The starting design is a 65-residue minibinder that lays two helices against a carrier domain-containing protein from Actinomycetes. All structures and outcomes described here are computational predictions, not laboratory measurements.

Target sequence: MTQQTVTTAVEYHAQVSQIVNEELELEDGELTDSGHFIDDYDSDSLSLITVVSRIEKELGVAIPKTELGELFNLRLLVDAVVQYAKERADG

Starting binder sequence: SRSLSNEEFREALREVRRRFKERLGDKLREFKAAKGLGRLELRVFNEIVPEFYGILAEVTAEALN

Predicted complex (target, then binder):
Amino acid sequence: MTQQTVTTAVEYHAQVSQIVNEELELEDGELTDSGHFIDDYDSDSLSLITVVSRIEKELGVAIPKTELGELFNLRLLVDAVVQYAKERADG
Amino acid sequence: SRSLSNEEFREALREVRRRFKERLGDKLREFKAAKGLGRLELRVFNEIVPEFYGILAEVTAEALN
């Protein structure tokens, strides 16, 4: 059996990246794992909240609203999605 | 138990952003000006989240009716 956790994380990274690229209107190659959504991409808090709302709707993964302010780059956001995707699957 | 399709939801989010900027644009400008660094402050962010989801509930209810 393929290792589900690794495959799932790669798939979520791709899906989340697409949502972020679309909502922040980023060009090819602009998005990086460590780029700060506000500082490096001139986005606003509406863009981040919109991204998280699409993640919940389209991927079925709910991130607690109290954690959103700490998810300021792609790596942190994807890690949160992977974490809470496991909790949805259990529940 | 009817829910929006993914595309309908994306349209709803665009309307939410439009209404948020119209009603609360001063709050967004305050947030971007805070500290001069463009960094997310937890206090300002915590004020924005409830307003965003409040407007989302309004727009969603209108789209479902």

In the binder's first helix, Phe9 and Leu13 rest along the target helix bearing Thr50, Ser53, Arg54 and Lys57, while Arg17, Phe20, Lys21 and Leu28 surround target Leu46. In the second, Phe45, Val49, Phe52 and Tyr53 gather around target Ile49. Each mutant is made from, and compared with, the best design so far. Residues belong to the binder unless identified as the target's.

Against the target, R17E with Y53F makes for an essentially unchanged binder in the prediction. Glu17 gives up salt bridges to target Glu23 and Asp44, and Phe53 loses the hydrogen bond to target Ser53. Arg14 now pairs with target Glu23, which may compensate.

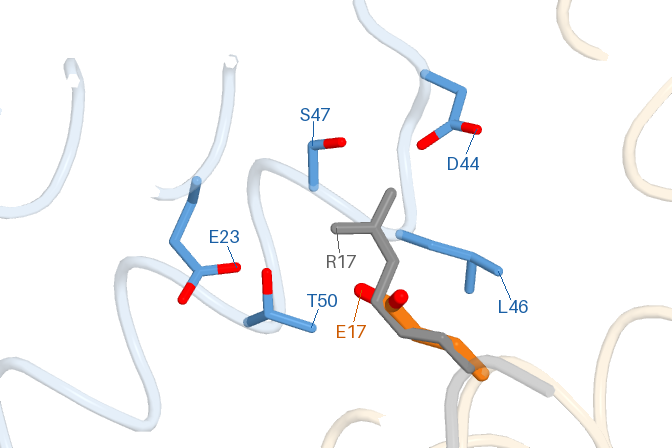
R17E near target Glu23, Asp44 and Leu46, with the old side chain gray, the new one orange and target residues blue. The close-ups each come from a single predicted structure, whose polar contacts are dashed; only those that persist from model to model count as bonds in the text.

R17M with K21R seems neutral for modelled binding. Met17 sheds the arginine's polar contacts but lies against target Leu46 and Thr50, while Arg21 takes over the salt bridge to target Asp44.

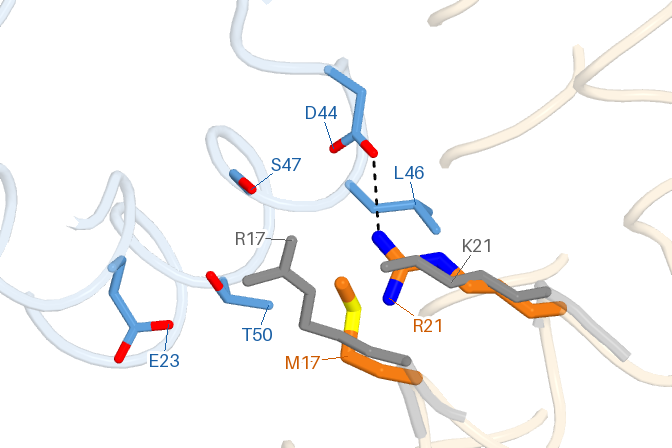
R17M and K21R near target Glu23, Asp44 and Leu46.

Where Y53F is made alone, predicted affinity is preserved. The ring still touches target Ile49 and Lys65, so the hydroxyl's bond to target Ser53 appears dispensable.

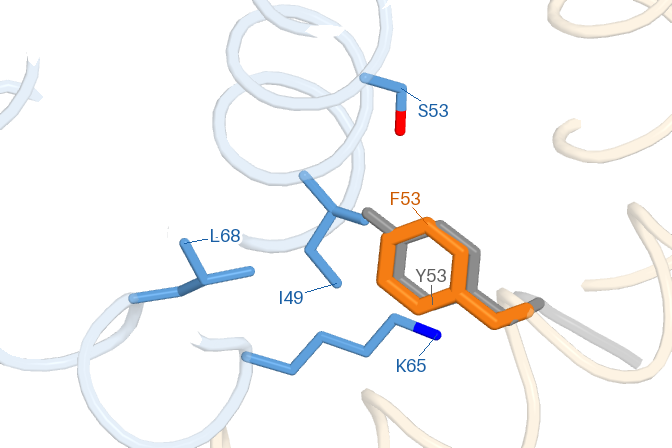
Y53F beside target Ile49, Ser53 and Lys65.

The F31Y mutant is expected to bind about as tightly as the best design so far. Tyr31 stays on target Ser45 and also reaches target Ile38, without evident benefit.

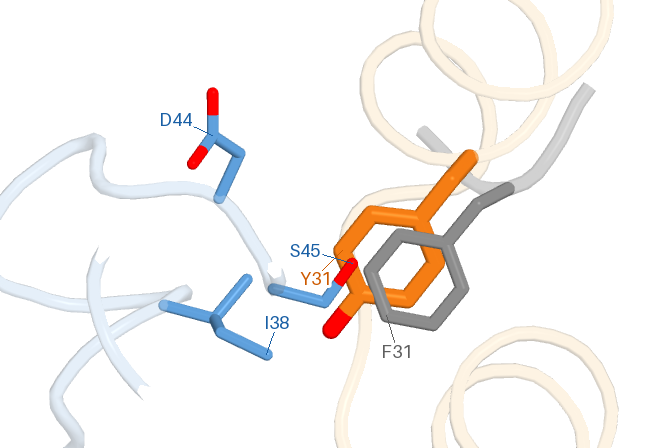
F31Y beside target Ile38, Asp44 and Ser45.

Modelling R17L with Y53W suggests far poorer binding. Leu17 forfeits the polar links to target Glu23, Asp44 and Ser47, and Trp53 presses against target Ser53 instead of hydrogen bonding to it. Earlier mutants tolerate losing these bonds, so the indole's bulk is a plausible cause, although it is not isolated.

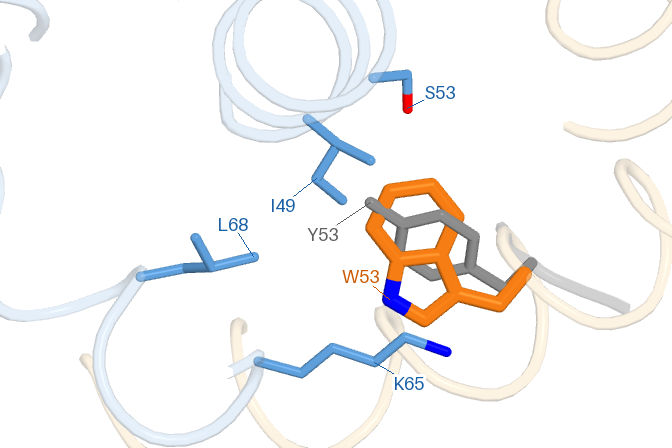
Y53W beside target Ile49, Ser53 and Lys65.

K21M with F52M makes for a binder of similar predicted strength. Met21 lets go of target Leu46, while Met52 covers target Leu46 and Ile49 as the phenylalanine does. A long, flexible hydrophobic side chain can apparently stand in for this ring.

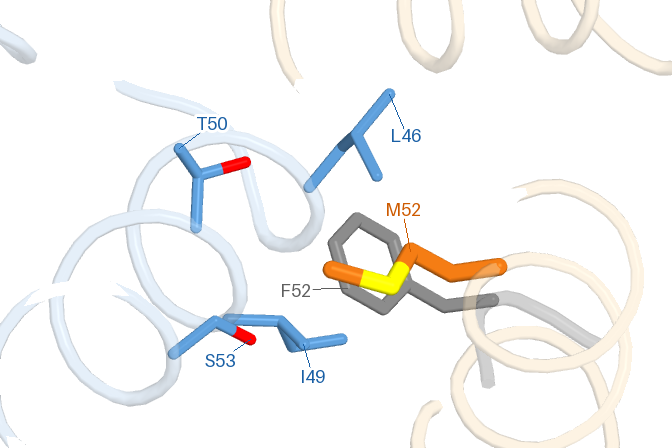
F52M beside target Leu46 and Ile49.

F31L with F45E seems to hurt computed binding severely. The mutant cannot be placed reliably on the target, so its contacts are unknown. Phe45 normally sits on target Ile49, Leu68 and Gly69, where burying a carboxylate would probably be costly, though removing the Phe31 ring from target Ser45 may contribute.

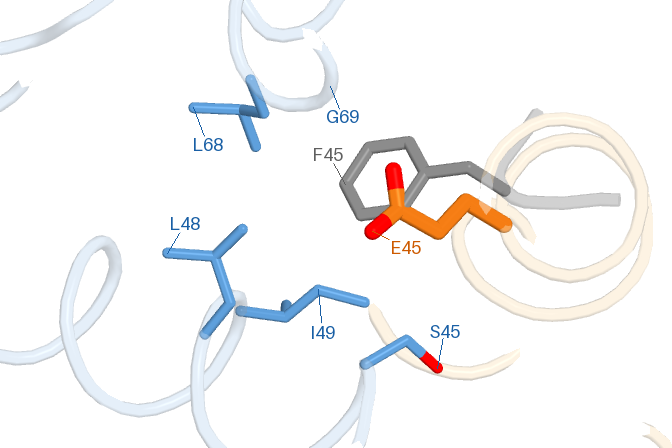
F45E laid onto the earlier design's pose, near target Ile49, Leu68 and Gly69.

Where N6D and I55M are made, predicted affinity climbs, and both are carried forward. Asp6 turns a hydrogen bond with target Lys57 into a salt bridge, despite the like charge of target Glu58 nearby. Position 55 has no stable contact before or after. The charge pair is a possible explanation, but the two substitutions are not separated.

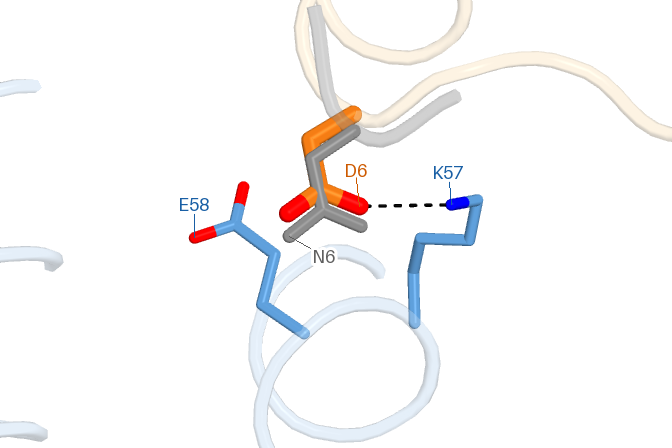
N6D beside target Lys57 and Glu58.

The mutant with F31P and F45I is expected to bind less tightly than the best design so far. Pro31 leaves target Ile38 and Ser45, and Ile45 retains only target Leu68 from the broad patch under the phenylalanine. Reduced coverage and proline's tendency to distort helices could both matter.

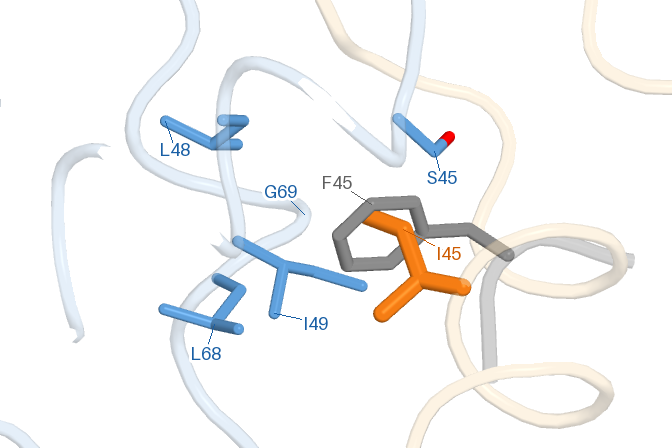
F45I near target Leu48, Ile49 and Leu68.

Modelling L13S with F31Q suggests poorer binding. Leu13 fits against target Thr50, Ser53 and Arg54, whereas serine only grazes the first two. Gln31 finds no lasting partner. Both substitutions exchange hydrophobic packing for a polar group, which probably loosens the fit.

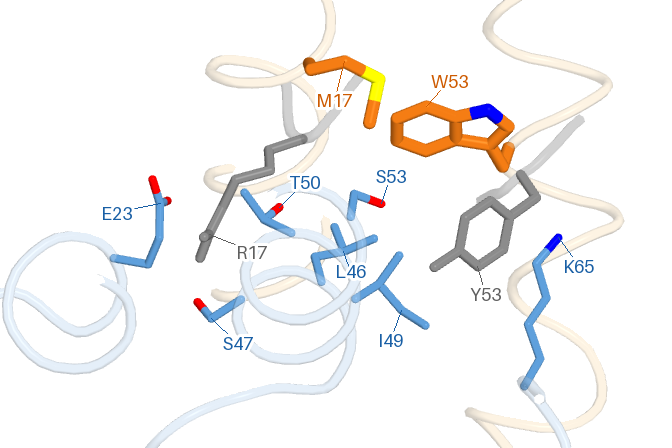
L13S beside target Thr50, Ser53 and Arg54.

R17M with Y53W makes for a far worse predicted binder, with no dependable placement from which to read contacts. Met17 is tolerated earlier alongside Arg21, whereas both mutants containing Trp53 fare very badly. This hints at limited room near target Ile49 and Ser53, although both also lose Arg17 without gaining another arginine.

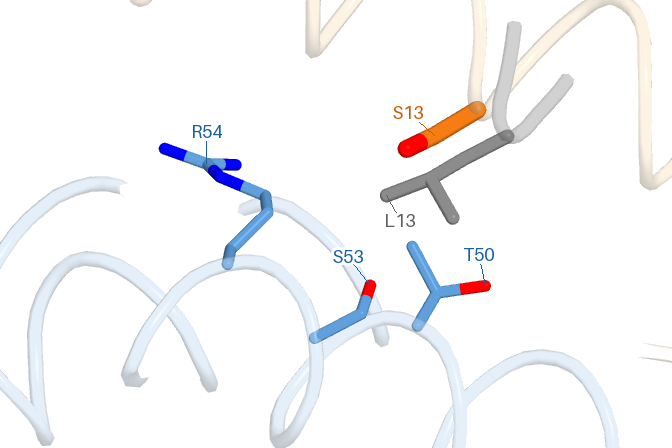
R17M and Y53W near target Glu23, Leu46, Ile49 and Ser53.

D6N with A12V seems to hurt modelled binding. The reversion reduces the salt bridge with target Lys57 to a hydrogen bond, consistent with a preference for aspartate over asparagine. Position 12 stays off the target, but an indirect effect of valine, a poorer helix former than alanine, cannot be excluded.

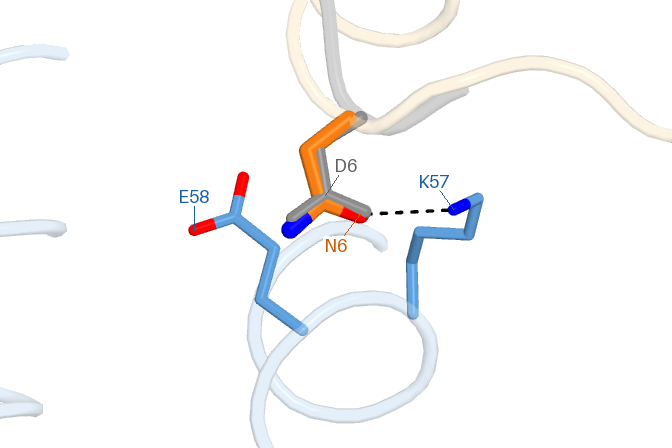
D6N beside target Lys57 and Glu58.

Where L37D is made, computed affinity climbs, and the substitution is kept. Leu37, in the loop between the helices, touches target His36, Gly69 and Phe72, whereas Asp37 has no persistent contact. Elsewhere, Arg17 gains a hydrogen bond to the backbone of target Leu46, and Val49 shifts from target Lys65 to target Ile49. These contacts do not clearly explain the gain.

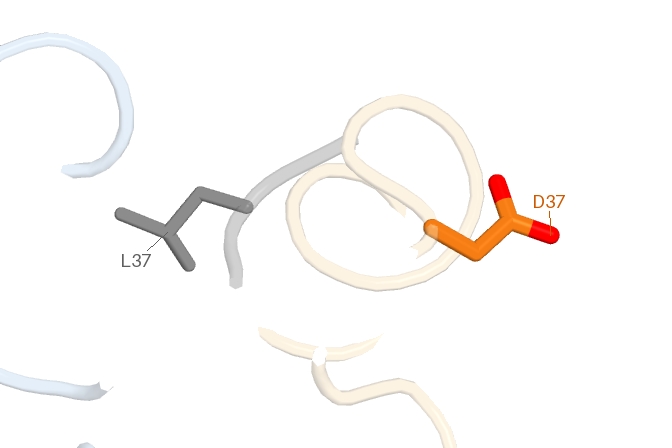
L37D, with the old binder laid onto the new pose and no target residue close enough to be drawn.

The mutant with R10K and E41D is expected to bind far less tightly than the best design so far. Lys10 trades the arginine's salt bridge with target Glu58 for one with target Glu22, and remains near the positive target Arg54. Asp41 withdraws from the like-charged target Asp39. The lost pairing may matter, but the contacts hardly account for so large a decline.

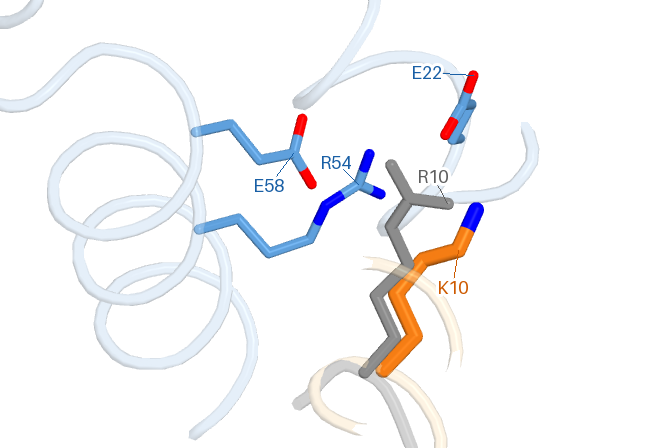
R10K near target Glu22, Arg54 and Glu58.

Modelling F9L with F52V suggests much poorer binding. Leu9 keeps target Lys57 but no longer reaches target Ser53. Val52 still meets target Leu46 and Ile49, though it presumably fills the space less fully than phenylalanine or methionine.

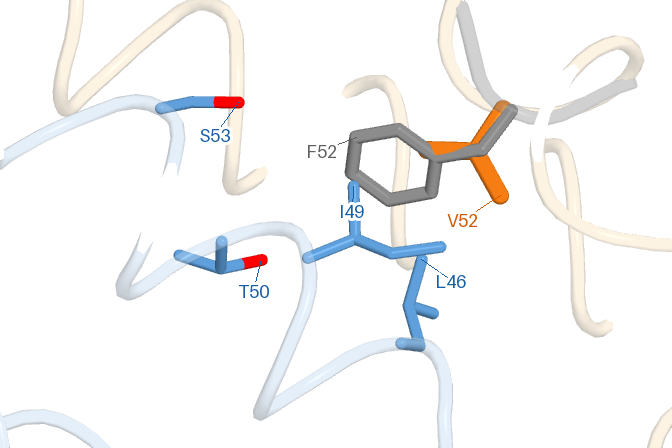
F52V beside target Leu46 and Ile49.

Y53F, repeated in the current background, again makes for about the same predicted binding. Phe53 loses the bond to target Ser53, keeps target Ile49 and Lys65, and adds target Leu68. Tyrosine stays in the design.

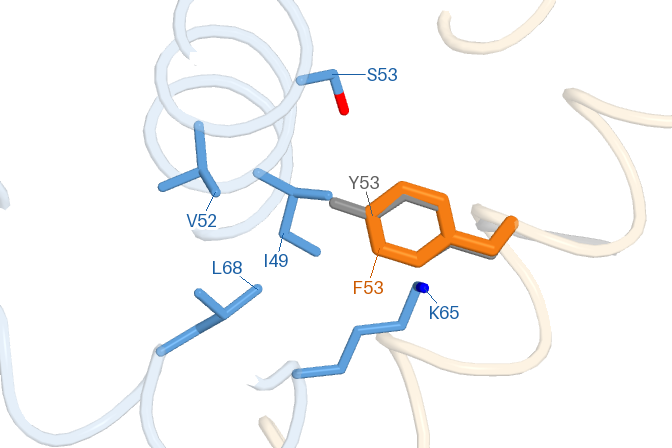
Y53F near target Ile49, Ser53, Lys65 and Leu68.

F9S with L13F seems to hurt computed binding. Ser9 touches target Lys57 but loses target Ser53, and Phe13 meets the same residues as the leucine. Extra bulk at position 13 apparently does not replace the ring one turn away, and may carry its own cost.

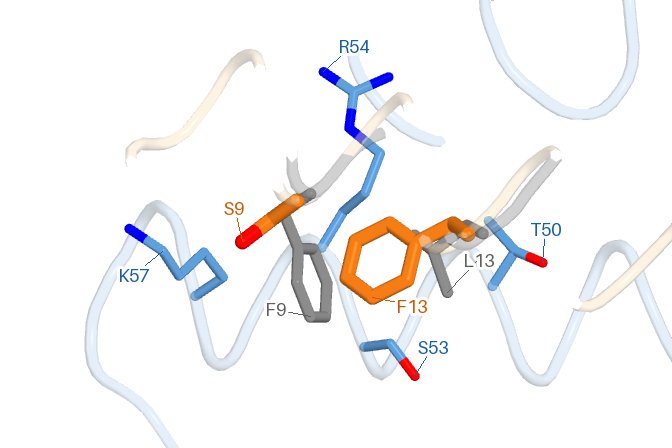
L13F and F9S beside target Thr50, Ser53, Arg54 and Lys57.

Where D6A and F9Y are made, predicted affinity is preserved. Tyr9 spans target Ser53 and Lys57 like phenylalanine, supporting a preference for an aromatic side chain. Ala6 merely brushes target Lys57 and Glu58, so the Asp6 salt bridge appears unnecessary in this combination.

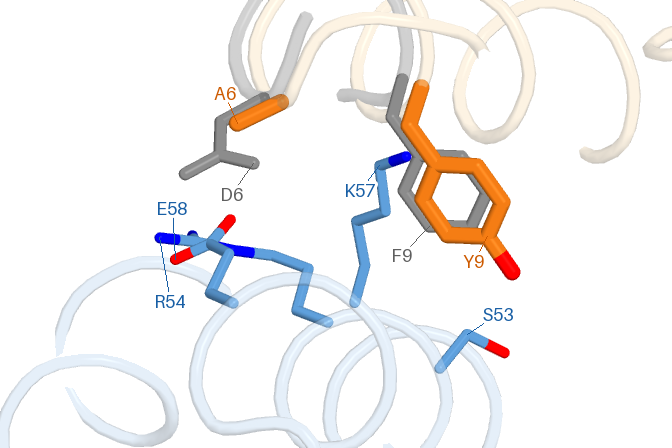
F9Y and D6A beside target Ser53, Lys57 and Glu58.

The mutant with R29E and E41R is expected to bind more tightly than the best design so far, and both substitutions are kept. Glu41 sits near the like charge of target Asp39, whereas Arg41 forms a salt bridge with it. Turning repulsion into attraction is a likely explanation, although position 29, off the interface in both designs, could act indirectly.

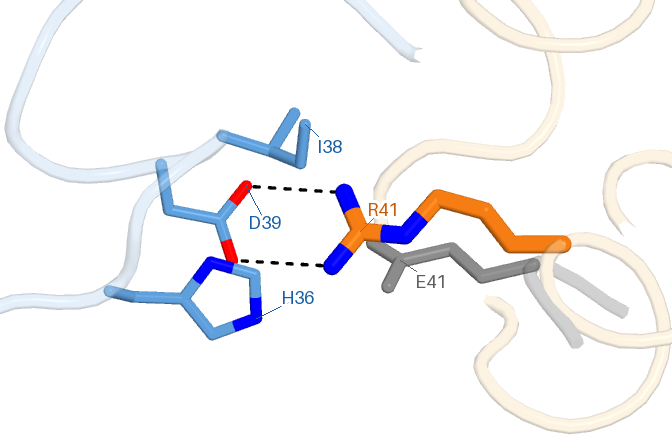
E41R near target His36, Ile38 and Asp39.

This last mutant is the best design overall. It carries N6D, R29E, L37D, E41R and I55M, has a confidently modelled interface, and is predicted to bind far better than the starting design.

Final binder sequence: SRSLSDEEFREALREVRRRFKERLGDKLEEFKAAKGDGRLRLRVFNEIVPEFYGMLAEVTAEALN

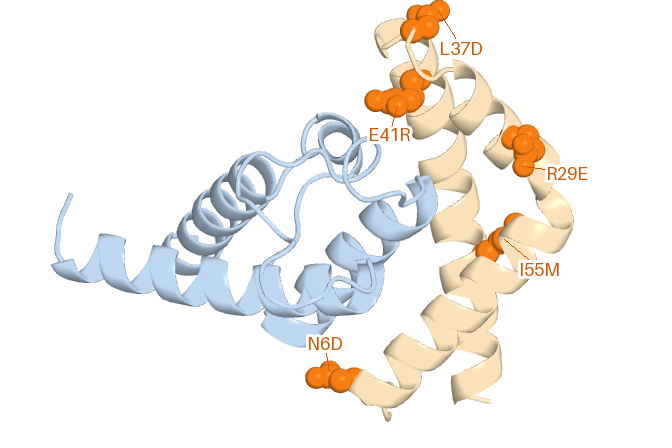
The final complex, with the target pale blue, the binder pale orange and side chains that differ from the start as orange spheres.

For this target, the predictions favor large hydrophobic side chains around target Leu46 and Ile49: phenylalanine at binder position 45, phenylalanine or methionine at 52, and tyrosine or phenylalanine at 53. They also favor either ring at position 31, beside target Ile38 and Ser45, and at position 9, across target Ser53 and Lys57, with Leu13 alongside. Around this core, the preferred design pairs Asp6 with target Lys57, Arg10 with target Glu58, Arg17 with target Asp44 and Arg41 with target Asp39, although positions 6 and 17 accept some alternatives. Aspartate is favored over leucine at loop position 37. The changes to avoid, inferred from paired substitutions, are smaller or strongly polar residues at 9, 13, 31 and 45, proline at 31, valine at 52, tryptophan at 53, and lysine at 10 combined with aspartate at 41.